# Nanobody mutations against a Streptomyces AbfB domain-containing protein

The target is an AbfB domain-containing protein from Streptomyces sp. NRRL S-350: SPAGDKADATWIVRTGLADSSCLSFESANKPGQFLHHSAFELYLNADNGGGTFAQDATFCPTPGNSGQGSSFRSANYPTKYLRHYAYTAYIASNGGSNSWDSATSWAADTSWLVAQPWS

The starting nanobody, numbered sequentially along its chain, is: QVQLQESGGGLVQAGGSLRLSCAASERLSSDNISGWFRQGPGKEREFAAAIVLLLRETYYADSVKGRFTISRDNDKNTVYLQMNSLKPDDTAVYYCAASERYVWGRYSRQSLYEYWGQGTQVTVSS

Structure prediction before any mutation:
Amino acid sequence: SPAGDKADATWIVRTGLADSSCLSFESANKPGQFLHHSAFELYLNADNGGGTFAQDATFCPTPGNSGQGSSFRSANYPTKYLRHYAYTAYIASNGGSNSWDSATSWAADTSWLVAQPWS
Amino acid sequence: QVQLQESGGGLVQAGGSLRLSCAASERLSSDNISGWFRQGPGKEREFAAAIVLLLRETYYADSVKGRFTISRDNDKNTVYLQMNSLKPDDTAVYYCAASERYVWGRYSRQSLYEYWGQGTQVTVSS
Repeated sequence: SPAGDKADATWIVRTGLADSSCLSFESANKPGQFLHHSAFELYLNADNGGGTFAQDATFCPTPGNSGQGSSFRSANYPTKYLRHYAYTAYIASNGGSNSWDSATSWAADTSWLVAQPWS
Repeated sequence: QVQLQESGGGLVQAGGSLRLSCAASERLSSDNISGWFRQGPGKEREFAAAIVLLLRETYYADSVKGRFTISRDNDKNTVYLQMNSLKPDDTAVYYCAASERYVWGRYSRQSLYEYWGQGTQVTVSS
């Protein structure tokens, strides 16, 4: 999906398409469509059965980087985490070259709380 | 179809402890959420606790936080609710619930749980 749709989406937590110890996020609003990265931005598309798509759609949960909630590390870019930044979502490193890799508030932005308005 | 059977309810003095068990008739999938809901006399059924397997997270209603602990055994067919420091207000029928689909953040929404036990009575006397 467009990067902004994440804020409105309802997510079903699924076993990771590329790794059964990790997760994938299926849209409840668009059944069969999964959250995945492409060029480090997030999109919503149907599982095409390919290995690259499966890797791009797999996120491994860790304790929240802020010490609260949960963080979700990209399976195929293990230094990058699911981040809400500038009203949209990315996979982001702490201090990388993209604008959304800004170290400012990175730990909080990658820590997802169930009580936050994202749901 | 998954069938859930609660056990471990009964009468207990205030300040006491009880451990509820919820046995599933089939192996619950790794995508499962399991939870406990309760209905006190004259009240609507309310959320008590949930455990989400894939996230390895537990959630509690404010009224039970610090006193109740939800857990899941290694074979994943049984969910427990350890209830400590029980109060008369904890008197209720306790229902085990589960779903193979977990909608992130919606762990307390009873309408999203697919499977329900018949309930077990817990009575806390003063």

Every structure and binding outcome here comes from computation, not experiment.

## 1. R101->Y

The binder's R101, in CDR3, only grazes target I12 and R14. With tyrosine there, predicted affinity falls, so the starting design remains the current lead. The model cannot place the variant reliably, and the arginine's faint contacts do not explain why.

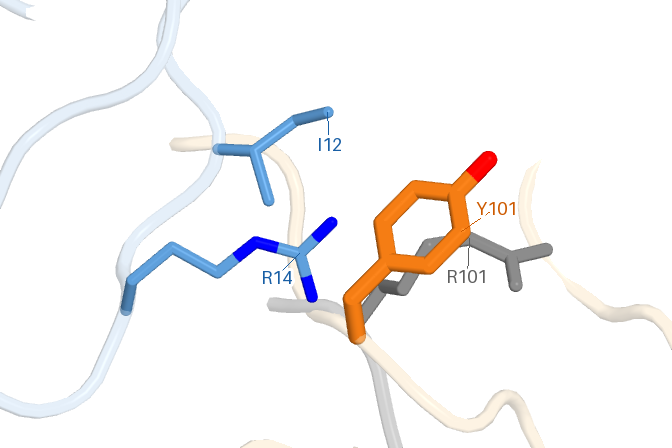
R101->Y beside target I12 and R14, with the old side chain gray, the new one orange and target residues blue. Dashes in these pictures mark polar contacts in a single prediction; a bond that most other predictions lack is treated as absent in the text.

## 2. Y107->S

Y107, also in CDR3, rests against target V114. Predicted affinity decreases with serine, and the mutation is dropped. The binding mode becomes uncertain, perhaps because a small polar side chain cannot cover valine as the ring does.

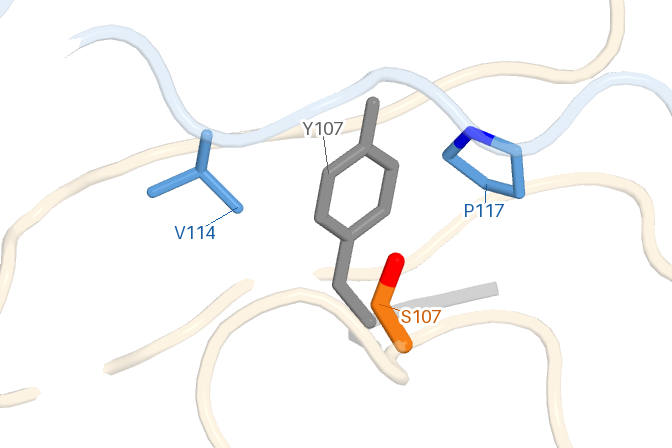
Y107->S near target V114 and P117.

## 3. L54->I, R101->K, Y102->D and W104->F

The binder's L54, in CDR2, touches target V13, R14 and L23, while its R101 brushes I12 and R14. Binder Y102 and W104 form backbone hydrogen bonds with target V13 and W11, respectively. Both also touch V13, and the tryptophan reaches target W11, F25, F72 and W112.

Predicted affinity falls, and none of the mutations is kept. No dependable complex emerges. Aspartate and phenylalanine both offer this hydrophobic patch less surface, but no single mutation can be blamed.

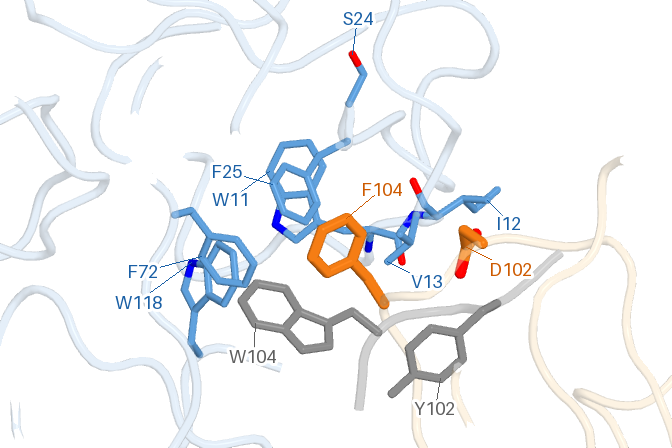
W104->F and Y102->D overlaid on the earlier pose, near target W11, V13, F25 and F72.

## 4. D31->E

In CDR1, D31 lies against target R14 and hydrogen-bonds to target T15, including its backbone. Predicted affinity rises with glutamate, making this design the current lead. E31 keeps the backbone bond, touches both residues and adds a salt bridge with R14. The extra methylene probably brings the carboxylate within reach of the arginine.

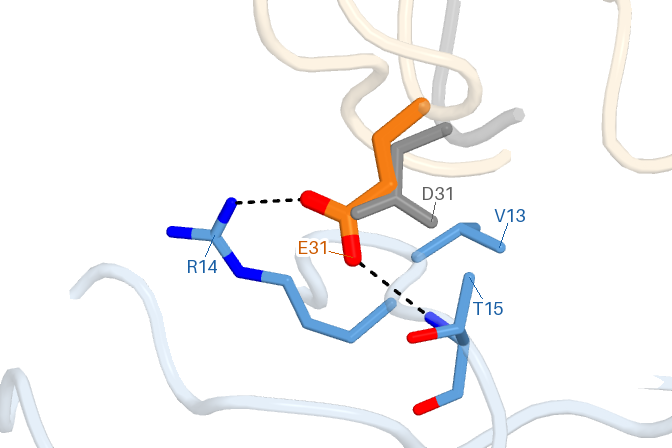
D31->E with target V13, R14 and T15.

## 5. E31->D and R101->E

The binder's E31 holds target R14 and T15, while its R101 now leans on target I12, close to the like charge of R14. The double mutation decreases predicted affinity and is discarded. E101 touches I12 and forms its own salt bridge with R14, but D31 has no lasting hold on the target. The new bridge apparently cannot make up for the anchor lost in CDR1.

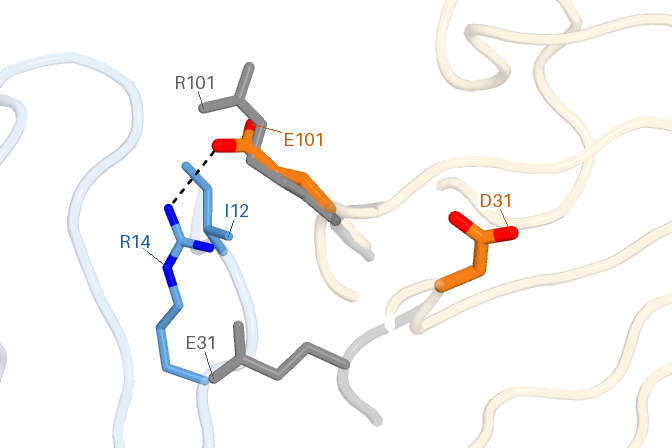
E31->D and R101->E near target I12 and R14, with the old binder overlaid on the new pose.

## 6. E57->M and Y102->V

E57, in CDR2, hydrogen-bonds to target S70, and binder Y102 lies against target V13, pairing with its backbone. Predicted affinity falls sharply, so the current lead stands. The variant's placement is unreliable. Methionine gives up the polar group and valine gives up the ring, and either loss could matter.

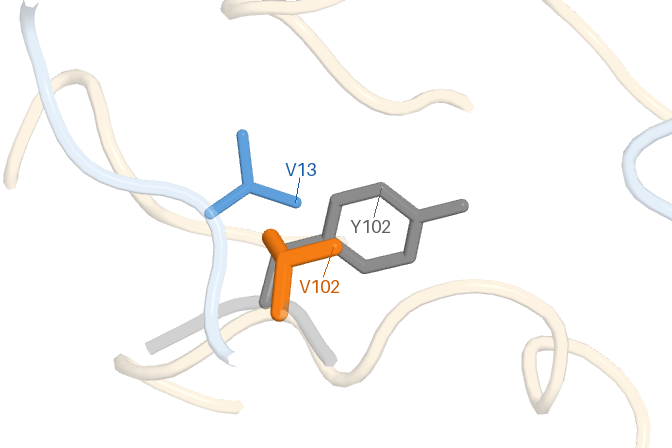
Y102->V beside target V13.

## 7. R101->G

The binder's R101 contacts target I12 despite the positive R14 nearby. Glycine brings a large decrease in predicted affinity and is not adopted. No convincing pose is found. Any relief from charge repulsion may be outweighed by lost packing or a floppier loop. Since tyrosine also does worse, bulk alone seems insufficient here.

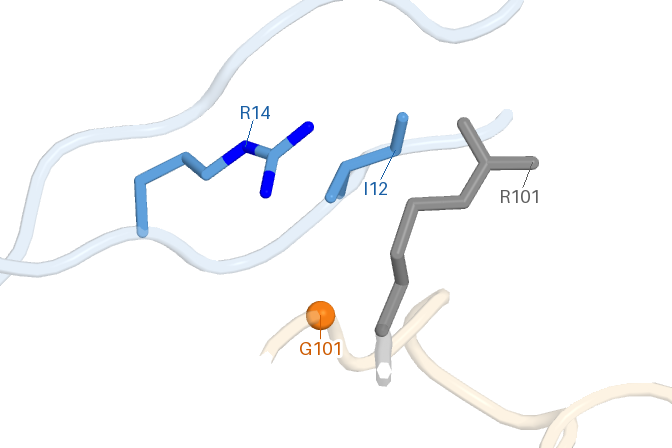
R101->G with target I12 and R14.

## 8. S30->K and L53->P

S30, in CDR1, makes only glancing contact with target T15, and L53, in CDR2, has no persistent partner. Predicted affinity increases, and this design becomes the current lead. K30 settles against T15, P53 makes no lasting contact, and binder E57 loses its bond to target S70. Lysine's longer chain may add packing, or proline may stiffen CDR2, but their effects cannot be separated.

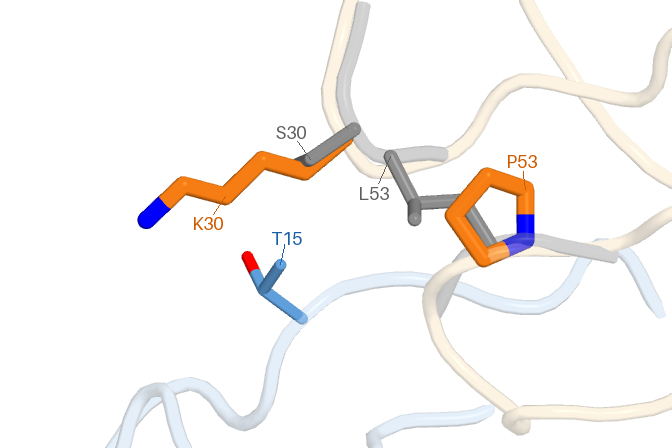
S30->K and L53->P, with target T15.

## 9. K30->L, L54->F, L55->R and V103->T

The binder's K30 touches target T15, and its L54 sits against V13, R14, T15 and L23. Binder L55 also meets target L23, and binder V103 meets target T10. With all of these mutated, predicted affinity falls steeply, and the current lead is retained. The complex cannot be modelled with confidence. A bulky ring and a charge may both disturb the snug leucine contacts, though neither is tested alone.

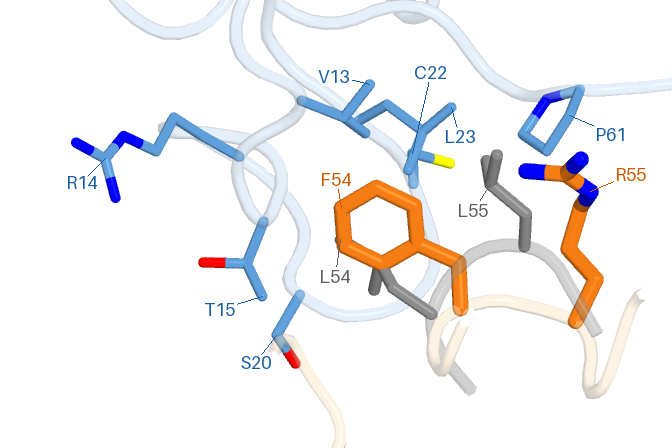
L54->F and L55->R overlaid on the earlier pose, near target V13, R14, T15 and L23.

## 10. I33->V, Y59->F, S99->A and W104->I

The binder's I33 (CDR1), Y59 (CDR2) and S99 (CDR3) have no stable partners on the target. Its W104 pairs with the backbone of target W11 and touches V13, W112, L113 and V114. Predicted affinity rises, and all four mutations enter the current lead.

I104 keeps the backbone bond and nestles among target W11, V13, V114 and W118. F59 meets target V114 and A115, while V33 and A99 stay uninvolved. Binder L55 and E57 also gain contact with V114, and binder R101 with R14. Meanwhile, binder V103 loses target T10, and binder Y107 loses V114 and P117. A smaller residue at 104 and a less polar ring at 59 may let CDR2 close around V114, but the credit belongs to the set.

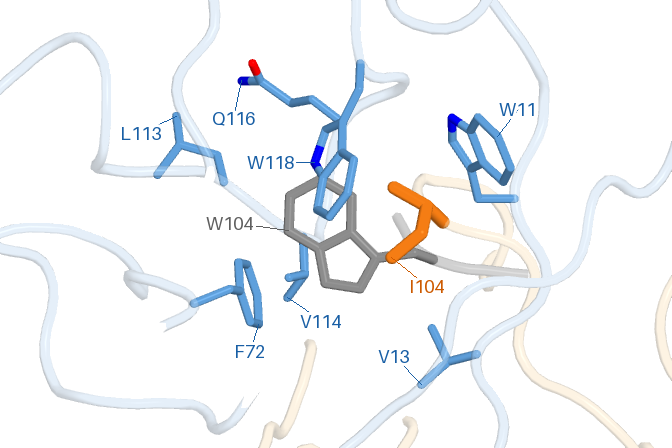
W104->I among target W11, V13, V114 and W118.

## 11. R106->G

R106, in CDR3, hydrogen-bonds to target T10. With glycine, predicted affinity increases, and the design takes over as the current lead. G106 makes no lasting contact, so its contacts do not explain the gain. Glycine's backbone freedom may help the loop seat itself.

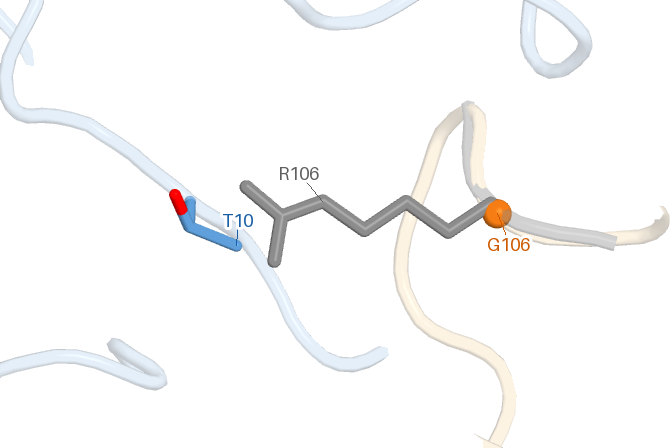
R106->G near target T10.

## 12. L55->F

The binder's L55 fits between target V13, L23 and V114. Phenylalanine causes a large fall in predicted affinity and is set aside. F55 keeps those partners and adds target F72, but binder L54 loses target T15 and binder E57 loses V114. The ring likely pushes its neighbors out of position.

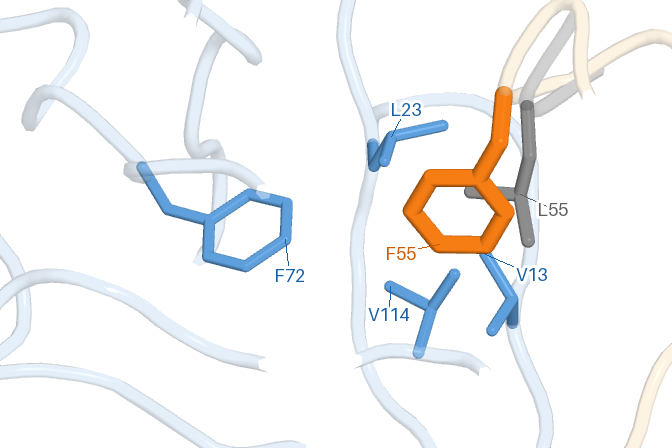
L55->F among target V13, L23, F72 and V114.

## 13. L55->E

The same leucine, with its hydrophobic target partners V13, L23 and V114, now becomes glutamate. Predicted affinity decreases greatly, leaving the current lead unchanged. The model finds no trustworthy arrangement, probably because burying a carboxylate among nonpolar side chains is costly.

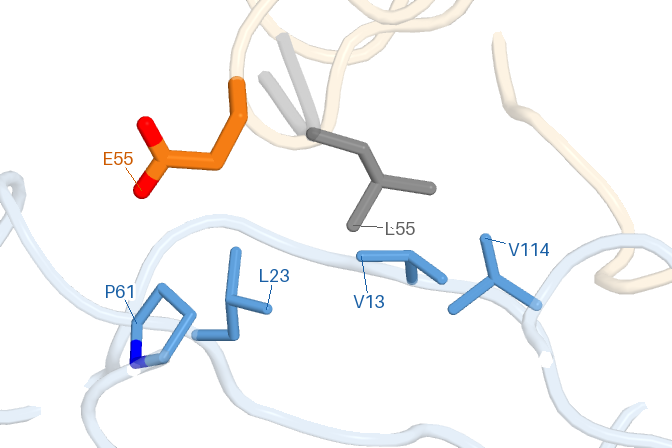
L55->E overlaid on the earlier pose, near target V13, L23 and V114.

## 14. E57->S and V103->Y

The binder's E57 rests on target V114, and its V103 skims T10, W11 and I12. Predicted affinity falls substantially, and neither mutation carries forward. Y103 reaches target K6, A9, I12 and A28, whereas S57 only brushes S70 and V114. Binder R56 gains bonds to the backbones of target S21 and P61, and binder L55 trades V114 for F72. The binder seems to shift, and the new contacts may not repay the looser grip on V114.

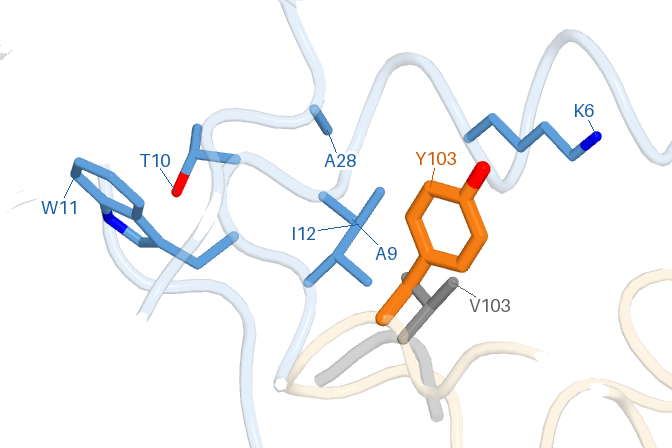
V103->Y with target K6, A9, I12 and A28.

## 15. E31->Y

The binder's E31 forms a salt bridge with target R14 and hydrogen-bonds to T15. Tyrosine produces a steep decrease in predicted affinity, so glutamate stays. The pose is no longer well defined, plausibly because a neutral ring cannot reproduce the carboxylate's interactions.

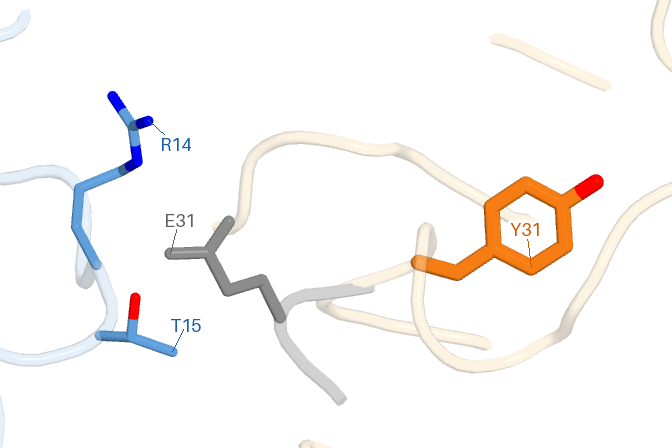
E31->Y overlaid on the earlier pose, beside target R14 and T15.

## 16. L55->Y

Tyrosine replaces the binder's L55, which touches target V13, L23 and V114. Predicted affinity falls markedly, and the current lead keeps its leucine. Y55 retains L23 and V114, reaches target F72 and hydrogen-bonds to S70, but loses V13. Binder I104 gains target F25, while binder E57 loses V114. As with phenylalanine, the ring appears too large for the existing fit.

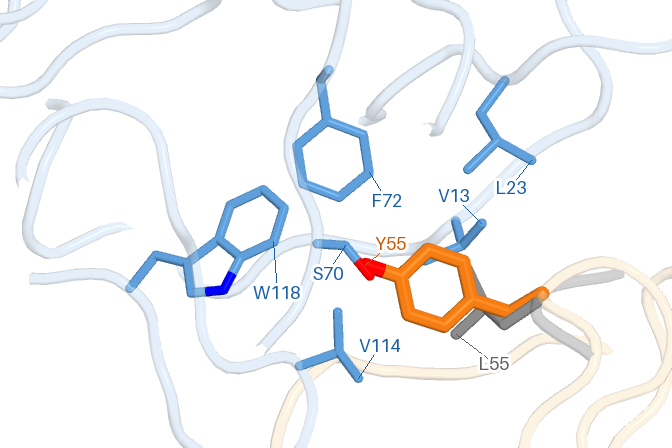
L55->Y among target V13, L23, S70, F72 and V114.

## 17. L54->P and Y102->W

The binder's L54 contacts target V13, R14, T15 and L23. Its Y102 pairs with the backbone of target V13 and hydrogen-bonds to that of V114. The result is a large decrease in predicted affinity, and both mutations are rejected. The variant cannot be positioned with confidence. Proline may sacrifice packing, and tryptophan lacks tyrosine's hydroxyl, but their shares are unknown.

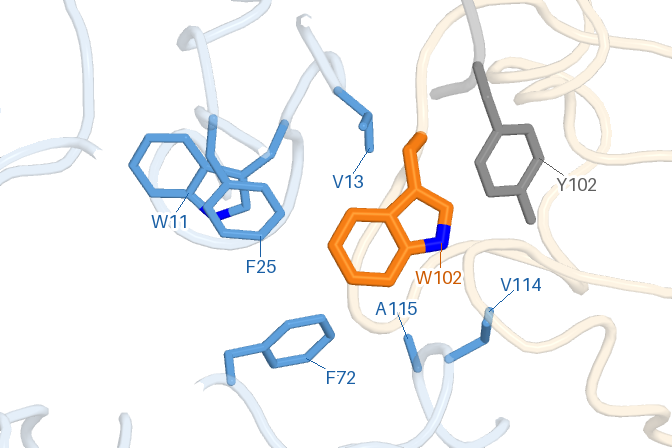
Y102->W near target W11, V13 and V114.

## What the predictions favor

Design 11 is the best overall, with a confidently modelled interface and a predicted affinity far above the start. It carries S30->K, D31->E, I33->V, L53->P, Y59->F, S99->A, W104->I and R106->G.

Its sequence is: QVQLQESGGGLVQAGGSLRLSCAASERLSKENVSGWFRQGPGKEREFAAAIVPLLRETFYADSVKGRFTISRDNDKNTVYLQMNSLKPDDTAVYYCAAAERYVIGGYSRQSLYEYWGQGTQVTVSS

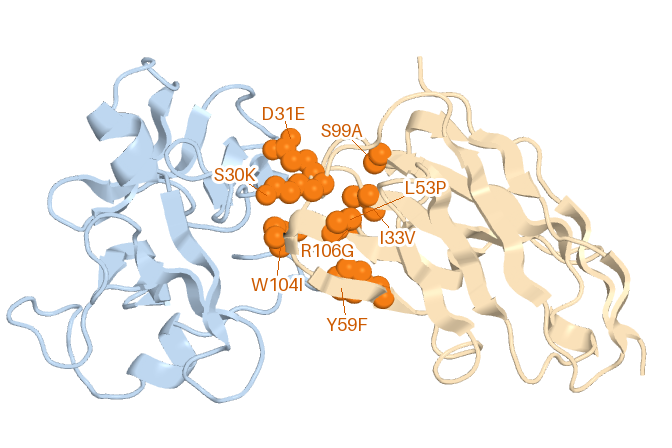
The final complex, with the target pale blue, the binder pale orange and side chains that differ from the start as orange spheres.

The predictions favor a binder that grips the target strand from W11 to T15 and the loop around V114. Binder Y102, I104 and G105 pair their backbones with target V13, W11 and V114, respectively. At the polar end, binder position 31 favors glutamate, long enough to bridge to target R14 while bonding to T15. Binder K30 supports it by touching T15 and bonding to the backbone of target S20.

The nonpolar surface around target V13, L23 and V114 favors medium aliphatic side chains, supplied by binder L54, L55 and I104, with rings at binder 59 and 107 covering target A115. The evidence is clearest for L55, since F59 and I104 arrive together and L54 is never mutated alone. Binder 101 does best as arginine against target I12, despite the neighboring charge, and glycine beats arginine at 106.

The predictions argue against aromatic or acidic residues at binder 55, aspartate or tyrosine at 31, and glycine or tyrosine at 101. Every design that replaces the binder's L54 or Y102 also does worse, though always alongside other mutations. New contacts seem to help little when they loosen the hold on target R14, T15 or V114.